# A minibinder against a Bacteroidota sigma factor sensor

One arginine stands out in this binding site, the only positively charged residue on a largely helical surface of nonpolar, polar and acidic side chains. It belongs to the target, a sensor of an ECF-type sigma factor from Bacteroidota. All structures and outcomes here come from a structural model, so they are plausible predictions that no measurement has checked.

Target sequence: MKTRIAFFIILVSSAFTAQSQDKVMLEMLKRDLKAETRAIVAEAMNVAPAKETEFWRVYSEMEVELDALIDKRAGNIQKFAENYTNLTDDVIDDLAKTYFDIEATRLKIFKKYYKRMTKIIGKKPAARFIQIMDQIQLLIDVQIAAEEPLIE

Starting binder, 81 residues: METEEEREERKRLLLALFEAMREENAPIAKYYAYRIIRQQADDDGDGMTDEEIEERAERLAQRIERLMTGVQEFFRERLEQ

In silico complex, binder last:
């Protein structure tokens, strides 16, 4: 009895620890992505000193909106990984729907912040900003795609 | 229908592709960083020396590479489970 109880406690503790580790690792990834992205934007954008405070304030608002999409995408990839060996049609449809929602929301965010940045730094710098953000997203997406097996 | 032997070979090839892509992160990051810094230098005219361009590009390349590798490692672990 004591041996079975100790074994069960060890198994439950290990499972709980693994879930906490995954959440910590996701938050660390998100923090690192935000820091590196901000640094890339800072180097790639030549924002006039008079506009810098407003530019970075609006950038931080966009960053918050994009942060929610990272959570959704990580969750969708987790669901794919958990079901990979037995993908039912219902799971496939759910994965696809979530993916479409993420991409549609990202496009909506990019359109919103193109307009907002245009008012602060003008159309050409705002378009440059969106190019940089899109290219950073492409670098991220390539890394994710390189790890995802194709559905059979 | 794919046999088990064919499935295991495809997994092995995918793992080899992932490792090859990881080794390409550094040169990709460096290429993109240099494009950004050189364009910035051109926009500012003669504001940066070649040495300054090189130093800023190397620092930026390290940041881009960390971003790429961090994403790759995080999702590789989850997808290999």
């Amino acid at each position: 009895m004591k041996t079975r109880i100790a074994f069960f406690i060890i198994l439950v503790s290990s499972a709980f620890t693994a879930q906490s580790q995954d959440k910590v690792m996701l938050e660390m990834l998100k923090r690192d992505l935000k820091a590196e992205t901000r640094a890339i934007v800072a180097e790639a954008m030549n924002v006039a000193p008079a506009k810098e405070t407003e530019f970075w304030r609006v950038y931080s608002e966009m960053e918050v909106e994009l942060d929610a999409l990272i959570d959704k995408r990580a969750g969708n990839i987790q669901k794919f990984a958990e079901n990979y060996t037995n993908l039912t049609d219902d799971v496939i449809d759910d994965l696809a729907k979530t993916y479409f929602d993420i991409e549609a929301t990202r496009l909506k965010i990019f359109k919103k912040y193109y307009k907002r940045m245009t008012k602060i730094i003008g159309k050409k710098p705002a378009a440059r900003f969106i190019q940089i953000m899109d290219q950073i997203q492409l670098l991220i997406d390539v890394q994710i795609a390189a790890e995802e097996p194709l559905i059979e | 229908m794919e046999t088990e032997e064919e499935r295991e070979e495809r997994k092995r090839l995918l793992l080899a592709l992932f490792e090859a892509m990881r080794e390409e992160n550094a040169p990709i990051a460096k290429y993109y960083a240099y494009r950004i810094i050189r364009q910035q230098a051109d926009d500012d005219g003669d504001g940066m020396t070649d040495e300054e361009i090189e130093e800023r590009a190397e620092r930026l390349a390290q940041r881009i590479e960390r971003l790429m590798t961090g994403v790759q490692e995080f999702f590789r672990e989850r997808l290999e489970q």

Each mutant is made from, and compared with, the reference, meaning the best design so far. The starting binder is the first reference, and the model cannot place it on the target with confidence.

## Around the target's Q143, N46 and I40

Q: What does Q72L do in the binder's second helix?

A: It is predicted to boost binding, and the mutant becomes the reference. The binder now has a defined pose, in which L72 just grazes the target's Q143. So light a contact hardly explains the gain; leucine may help by favoring the helix and making its face less polar.

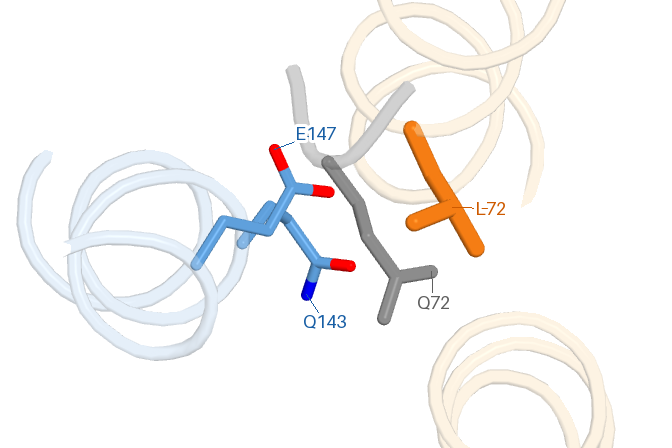
Q72L near Q143 and E147, with the old side chain gray, the new one orange and the target's residues blue. The close-ups each come from a single predicted structure, whose polar contacts are dashed; only those that persist from model to model count as bonds in the text.

Q: How does Q40L, in the first helix, fare?

A: Predicted affinity rises, and the swap is kept. The glutamine's hydrogen bond to the backbone of target A44 gives way to leucine packing against target N46 and R128, that lone arginine. The binder's R56 also gains hydrogen bonds to target N46 and the M45 backbone, while its R59 settles against target E43. Leucine probably helps seat this whole region against the target's loop.

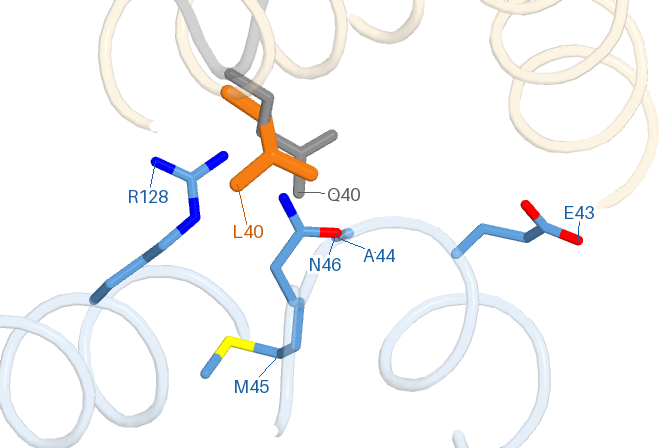
Q40L beside the target's A44, N46 and R128.

Q: What comes of I64M/F74Y in the second helix?

A: The pair ranks better and is carried forward. Binder position 64 still rests on the target's I40, and position 74 still covers the target's M25, L26 and L29. Both swaps preserve a nonpolar surface, but the unchanged partners neither explain the gain nor show which swap supplies it.

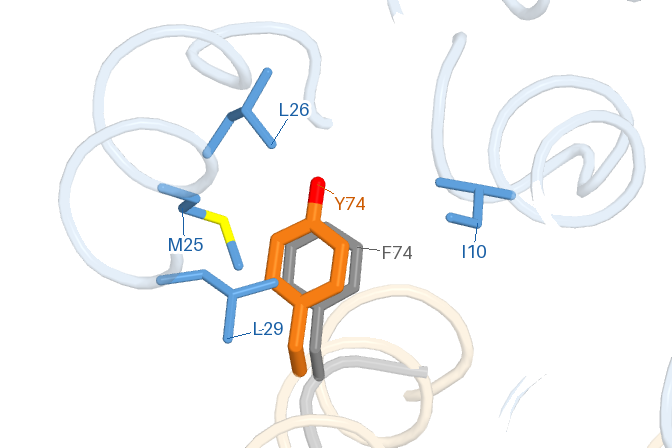
F74Y with the target's M25, L26 and L29.

## The target's acidic helix and its surroundings

Q: What happens with Q39E/R56V?

A: The predicted loss is large, so the reference stays. The mutant has no reliable pose. Binder Q39 only brushes target R128 in the reference, whereas R56 forms a salt bridge with target E43 and hydrogen bonds to N46 and the backbone of E43 and M45. Valine's side chain can make none of these, so R56V is the likelier cause, though it is not tested alone.

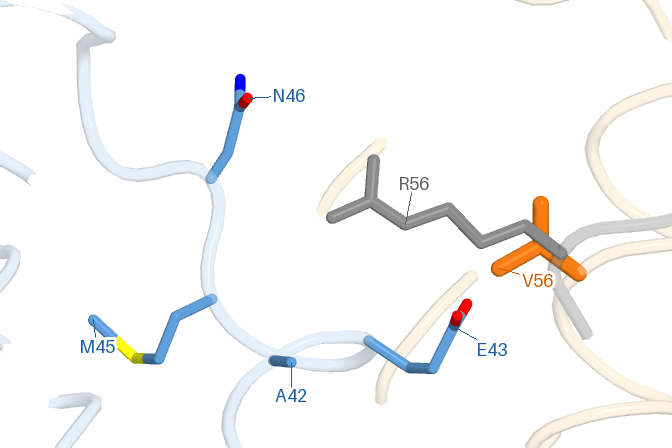
R56V facing the target's E43, M45 and N46.

Q: And D44S/M68L/F75L, spread over both helices?

A: This mutant is predicted to bind much worse and is dropped. Binder D44 hydrogen-bonds to target N46, which the shorter serine scarcely reaches. The new L68 keeps target L139 and Q143 as partners, and L75 keeps I144 and E147 while adding I77. The binder's L40 and I36 both lose hold of target R128, although its D43 gains a salt bridge there. Loosening near the loop may be the cost, but no single swap can be blamed.

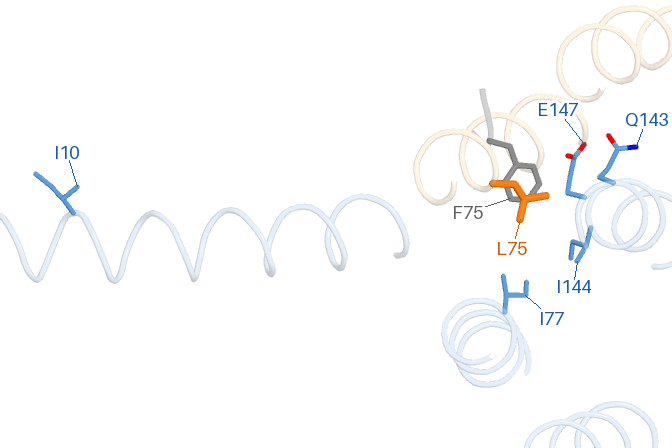
F75L among the target's I77, I144 and E147.

Q: How does L40R/R63M compare?

A: It ranks worse and is set aside. Binder R40 gives up the leucine's packing on target N46 and R128, bonding instead to the E43 side chain and the backbone of A42 and E43. Binder M63 retains target A39 but loses I40 and the salt bridge to E36. The pose shifts, and the new polar bonds apparently do not repay what is lost.

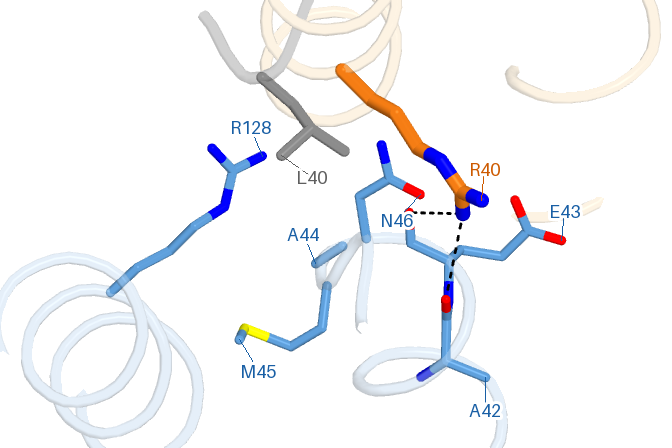
L40R with the target's A42, E43, N46 and R128.

Q: What is the effect of R63L/G70K/R76E, all in the second helix?

A: The result is a predicted gain, and this mutant takes over as the reference. Binder L63 forgoes the salt bridge to target E36 but lies against A39, I40 and E43. Where glycine hardly reached target L29, K70 packs against target D32 and pairs with its charge; lysine also suits a helix better than glycine. Binder position 76 has no lasting target contact before or after. The credit cannot be divided, but the E36 bridge from position 63 appears dispensable.

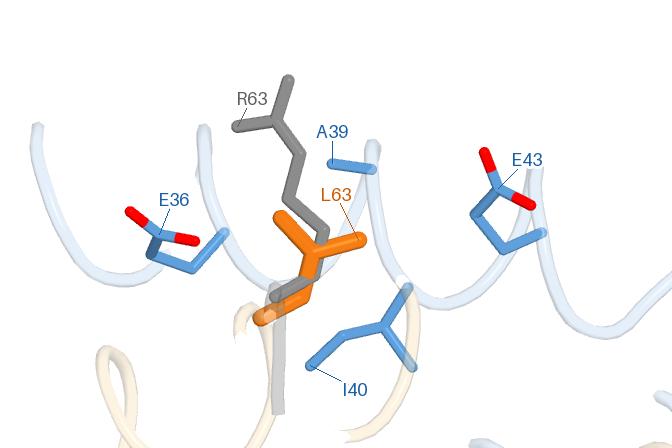
R63L over the target's E36, A39, I40 and E43.

## The target's L139 and E43

Q: Where does Y32M/A61R/M68A leave the design?

A: It is predicted to bind better, and all three swaps are adopted. Binder M32 keeps the tyrosine's contact with target L139 but not Q135. The small A68 still meets target L139 and Q143, and neither residue at binder position 61 holds a steady target contact. On target A146, the binder's F18 replaces its M21. Less bulk may let the helices fit more closely, though the contacts do not establish this.

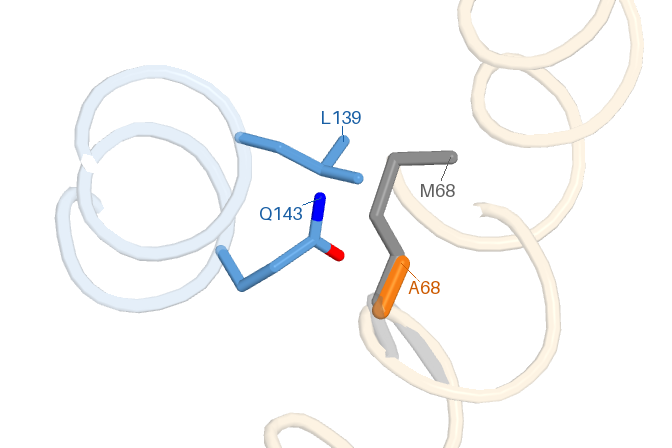
M68A against the target's L139 and Q143.

Q: What about R59Y alone?

A: Predicted affinity falls, and the binder keeps R59. Tyrosine still lies against target E43 but has no charge to form the arginine's salt bridge. The binder's R56 also loses its hydrogen bond to the target's M45 backbone. A positive charge beside E43 therefore seems to matter beyond simple packing.

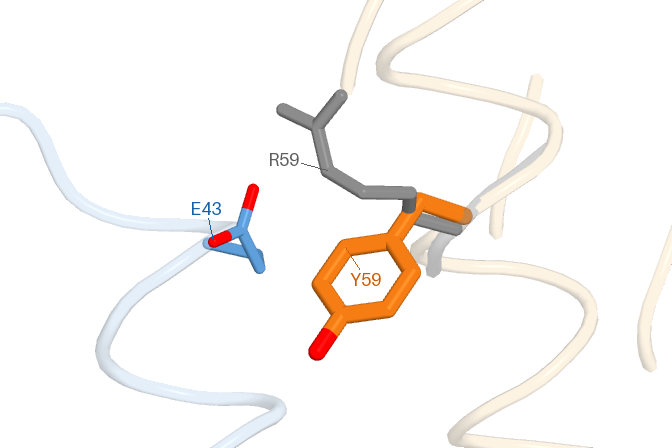
R59Y next to the target's E43.

## The flanks of the interface

Q: What does F75L do by itself?

A: It ranks about level with the reference, which remains in place. Phenylalanine touches target I77, I144 and E147, while leucine keeps only E147, and the binder's Q81 picks up target M25. The ring appears optional here. This hints that the other swaps account for the result of D44S/M68L/F75L, although the surrounding sequence differs.

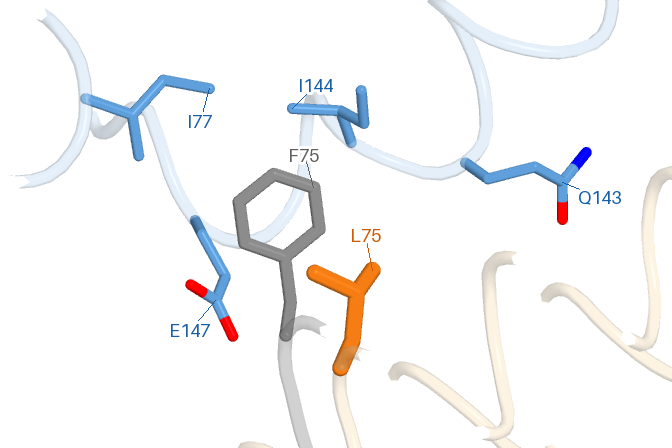
F75L with the target's I77, I144 and E147.

Q: How does the binder respond to R10S/K70F/R78S?

A: Predicted affinity drops steeply, no dependable pose remains, and the mutant is discarded. In the reference, binder R10 leans on target Y84, K70 pairs with target D32, and R78 leans on target M25. The serines are probably too short for those contacts, and phenylalanine cannot form a salt bridge. Removing three positive charges near acidic target residues may also hurt, but the effects cannot be separated.

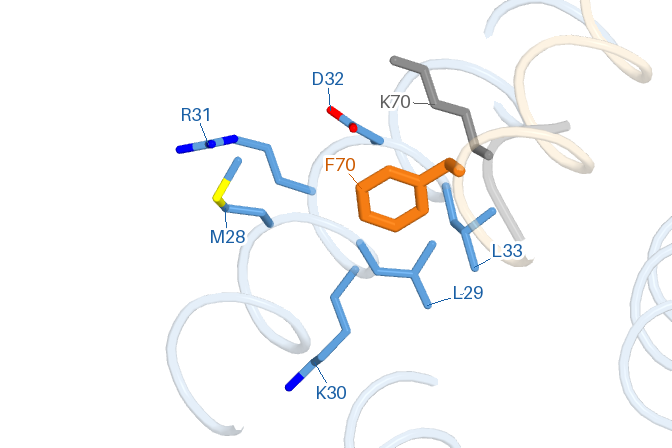
K70F laid onto the earlier design's pose, near the target's L29, D32 and L33.

Q: What follows from E19A in the first helix?

A: Predicted binding is essentially unchanged, and the swap is not taken up. Neither glutamate nor alanine at this binder position makes a steady contact with the target, which fits the flat result.

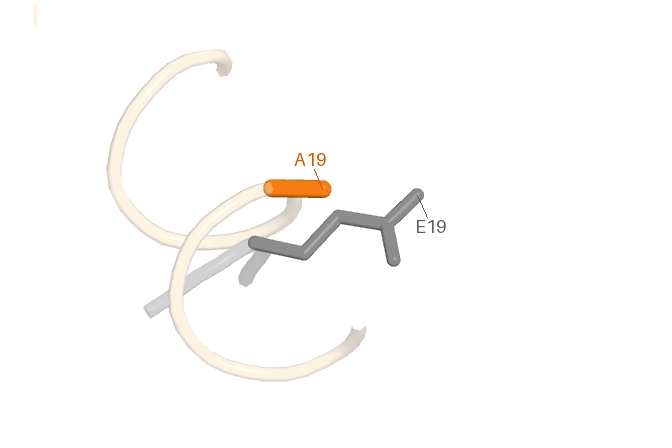
E19A, with no target residue close enough to be drawn.

## The central nonpolar face and its borders

Q: What is the outcome of L40I/L72F?

A: The pair ranks far worse, so both leucines stay. The binder's new I40 meets target A44 in place of N46 and R128, and F72 only skims Q143, on which leucine packs by this stage. The binder's M21 also leaves target V142 and Q143. Isoleucine branches nearer the backbone and phenylalanine is bulkier, so shape seems to count as well as hydrophobicity at one or both positions.

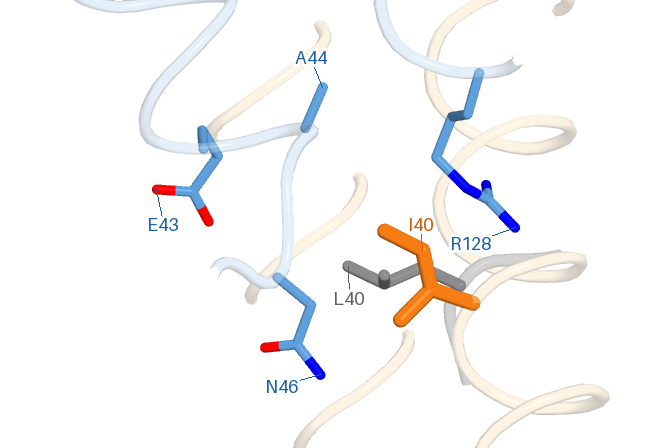
L40I near the target's A44, N46 and R128.

Q: How does L17M/M64F/A68F turn out?

A: It is predicted to diminish binding and is not kept. Binder position 17 moves from target A146 to T3 and F7. F64 holds the methionine's partners, target I40 and L139, but F68 keeps L139 and loses Q143. The hydrogen bond from binder D44 to target N46 also goes. Two rings may crowd this face, though L17M could contribute too.

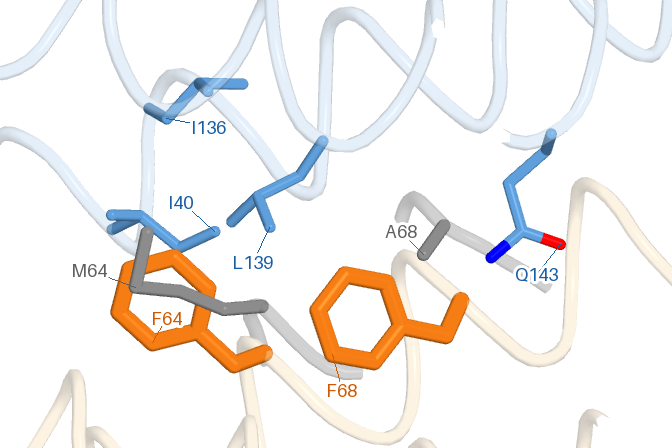
M64F and A68F with the target's I40, L139 and Q143.

Q: What does V71S change?

A: It brings a large predicted loss, and valine is retained. Binder V71 nestles among target L33, I140 and Q143, whereas serine touches only I140. The pose shifts, parting binder L67 from target L139 and binder A68 from target Q143. A small polar group probably underfills this nonpolar spot and sheds water without a good bonding partner in return.

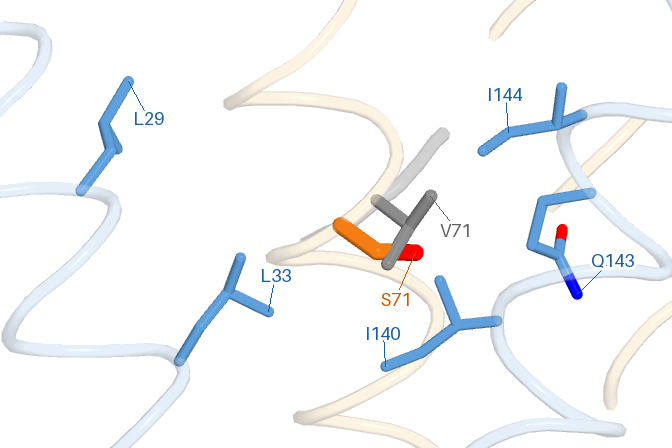
V71S among the target's L33, I140 and Q143.

Q: And Y74R?

A: This mutant is predicted to bind worse, leaving the reference as it is. Arginine gains a salt bridge and a backbone hydrogen bond with target D22 and keeps L29, but abandons M25 and L26. The binder's R78 comes off target M25 as well. Covering this nonpolar patch, as both phenylalanine and tyrosine do, seems worth more than the added charge pair.

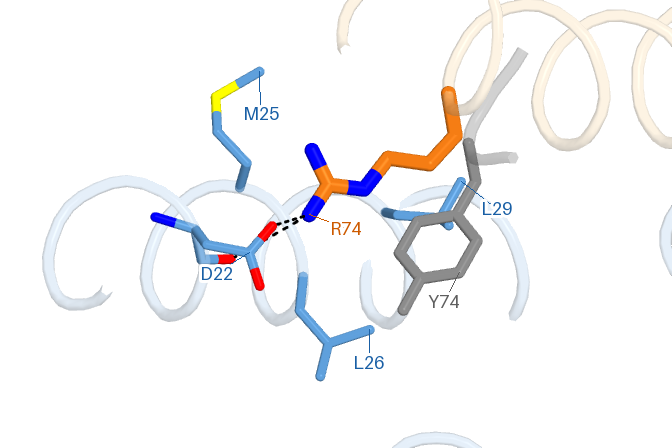
Y74R with the target's D22, M25, L26 and L29.

Q: What results from M21I/R56K/Q81H?

A: It ranks worse and goes no further. Binder M21 packs on target V142 and Q143, while isoleucine only brushes Q143 and A146. K56 preserves the salt bridge and backbone bond to target E43 but misses M45 and N46, plausibly because lysine lacks arginine's broad array of hydrogen-bond donors. Binder H81 adds just a faint touch on target Q21. Either of the first two swaps could explain the result.

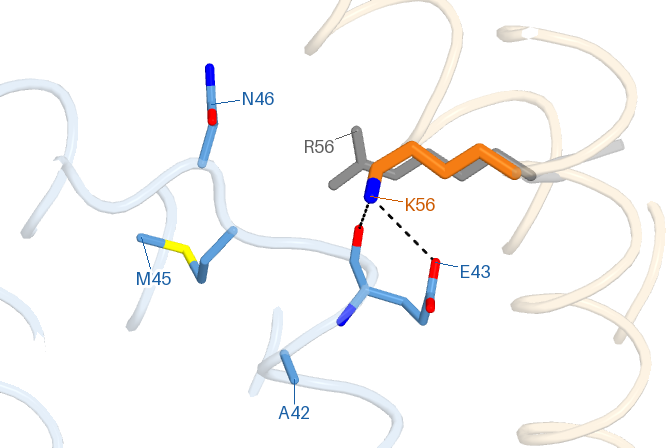
R56K facing the target's E43, M45 and N46.

Q: What does L40Y/L72S do?

A: It is predicted to diminish binding sharply and is not adopted. Binder Y40 keeps target R128 but loses N46, and S72 hardly reaches Q143. The binder's M21 also slips off target Q143, and its M64 off L139. The result again suggests that leucine fits one or both positions well, without telling them apart.

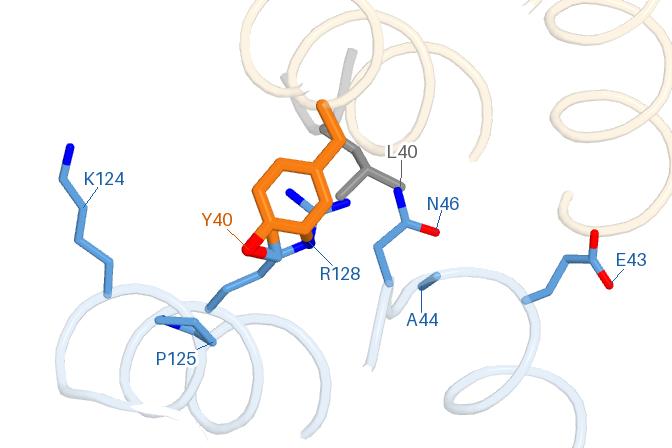
L40Y beside the target's N46 and R128.

## The whole interface

The best design is the reference established by Y32M/A61R/M68A. It ranks far better than the start and has a confidently predicted interface. In all, it carries Y32M/Q40L/A61R/R63L/I64M/M68A/G70K/Q72L/F74Y/R76E.

Final sequence: METEEEREERKRLLLALFEAMREENAPIAKYMAYRIIRQLADDDGDGMTDEEIEERAERLRQLMERLATKVLEYFEERLEQ

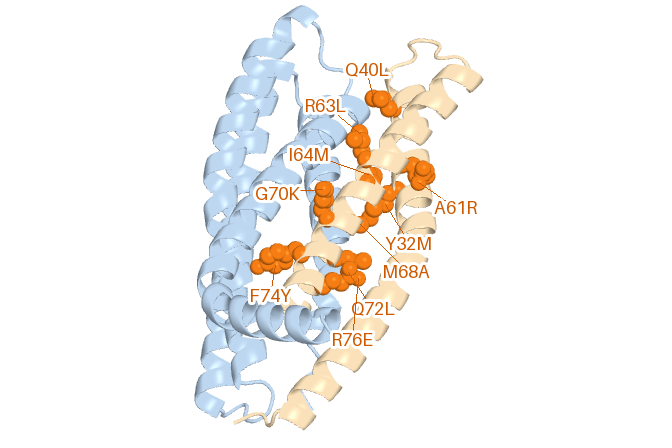
The final complex, with the target pale blue, the binder pale orange and the side chains that differ from the start as orange spheres.

The predictions favor a nonpolar stripe along the binder's second helix, with L60, L63, M64, L67, A68 and V71 covering the target's L33, I40, L139 and I140. Valine at binder position 71 has the clearest support from a single swap. They also favor an aromatic residue at 74 over target M25, L26 and L29, leucine at 40 against target N46 and R128, and leucine at 72 by target Q143.

Around that core, the favored design matches the target's polar groups. Binder R59 and R56 pair with target E43, and R56 also reaches the loop at M45 and N46. Binder R66 and K70 meet target E36 and D32, while binder D43 and D44 meet target R128 and N46. Of these, only R59 is tested alone. Binder positions 19 and 75 tolerate the swaps tried singly.

The predictions argue against serine at binder position 71, against trading the ring at 74 for a charge, and against removing the charge at 59. More tentatively, since the evidence comes from combined swaps, they disfavor replacing R56, L40 or L72, and placing bulky rings at 64 and 68.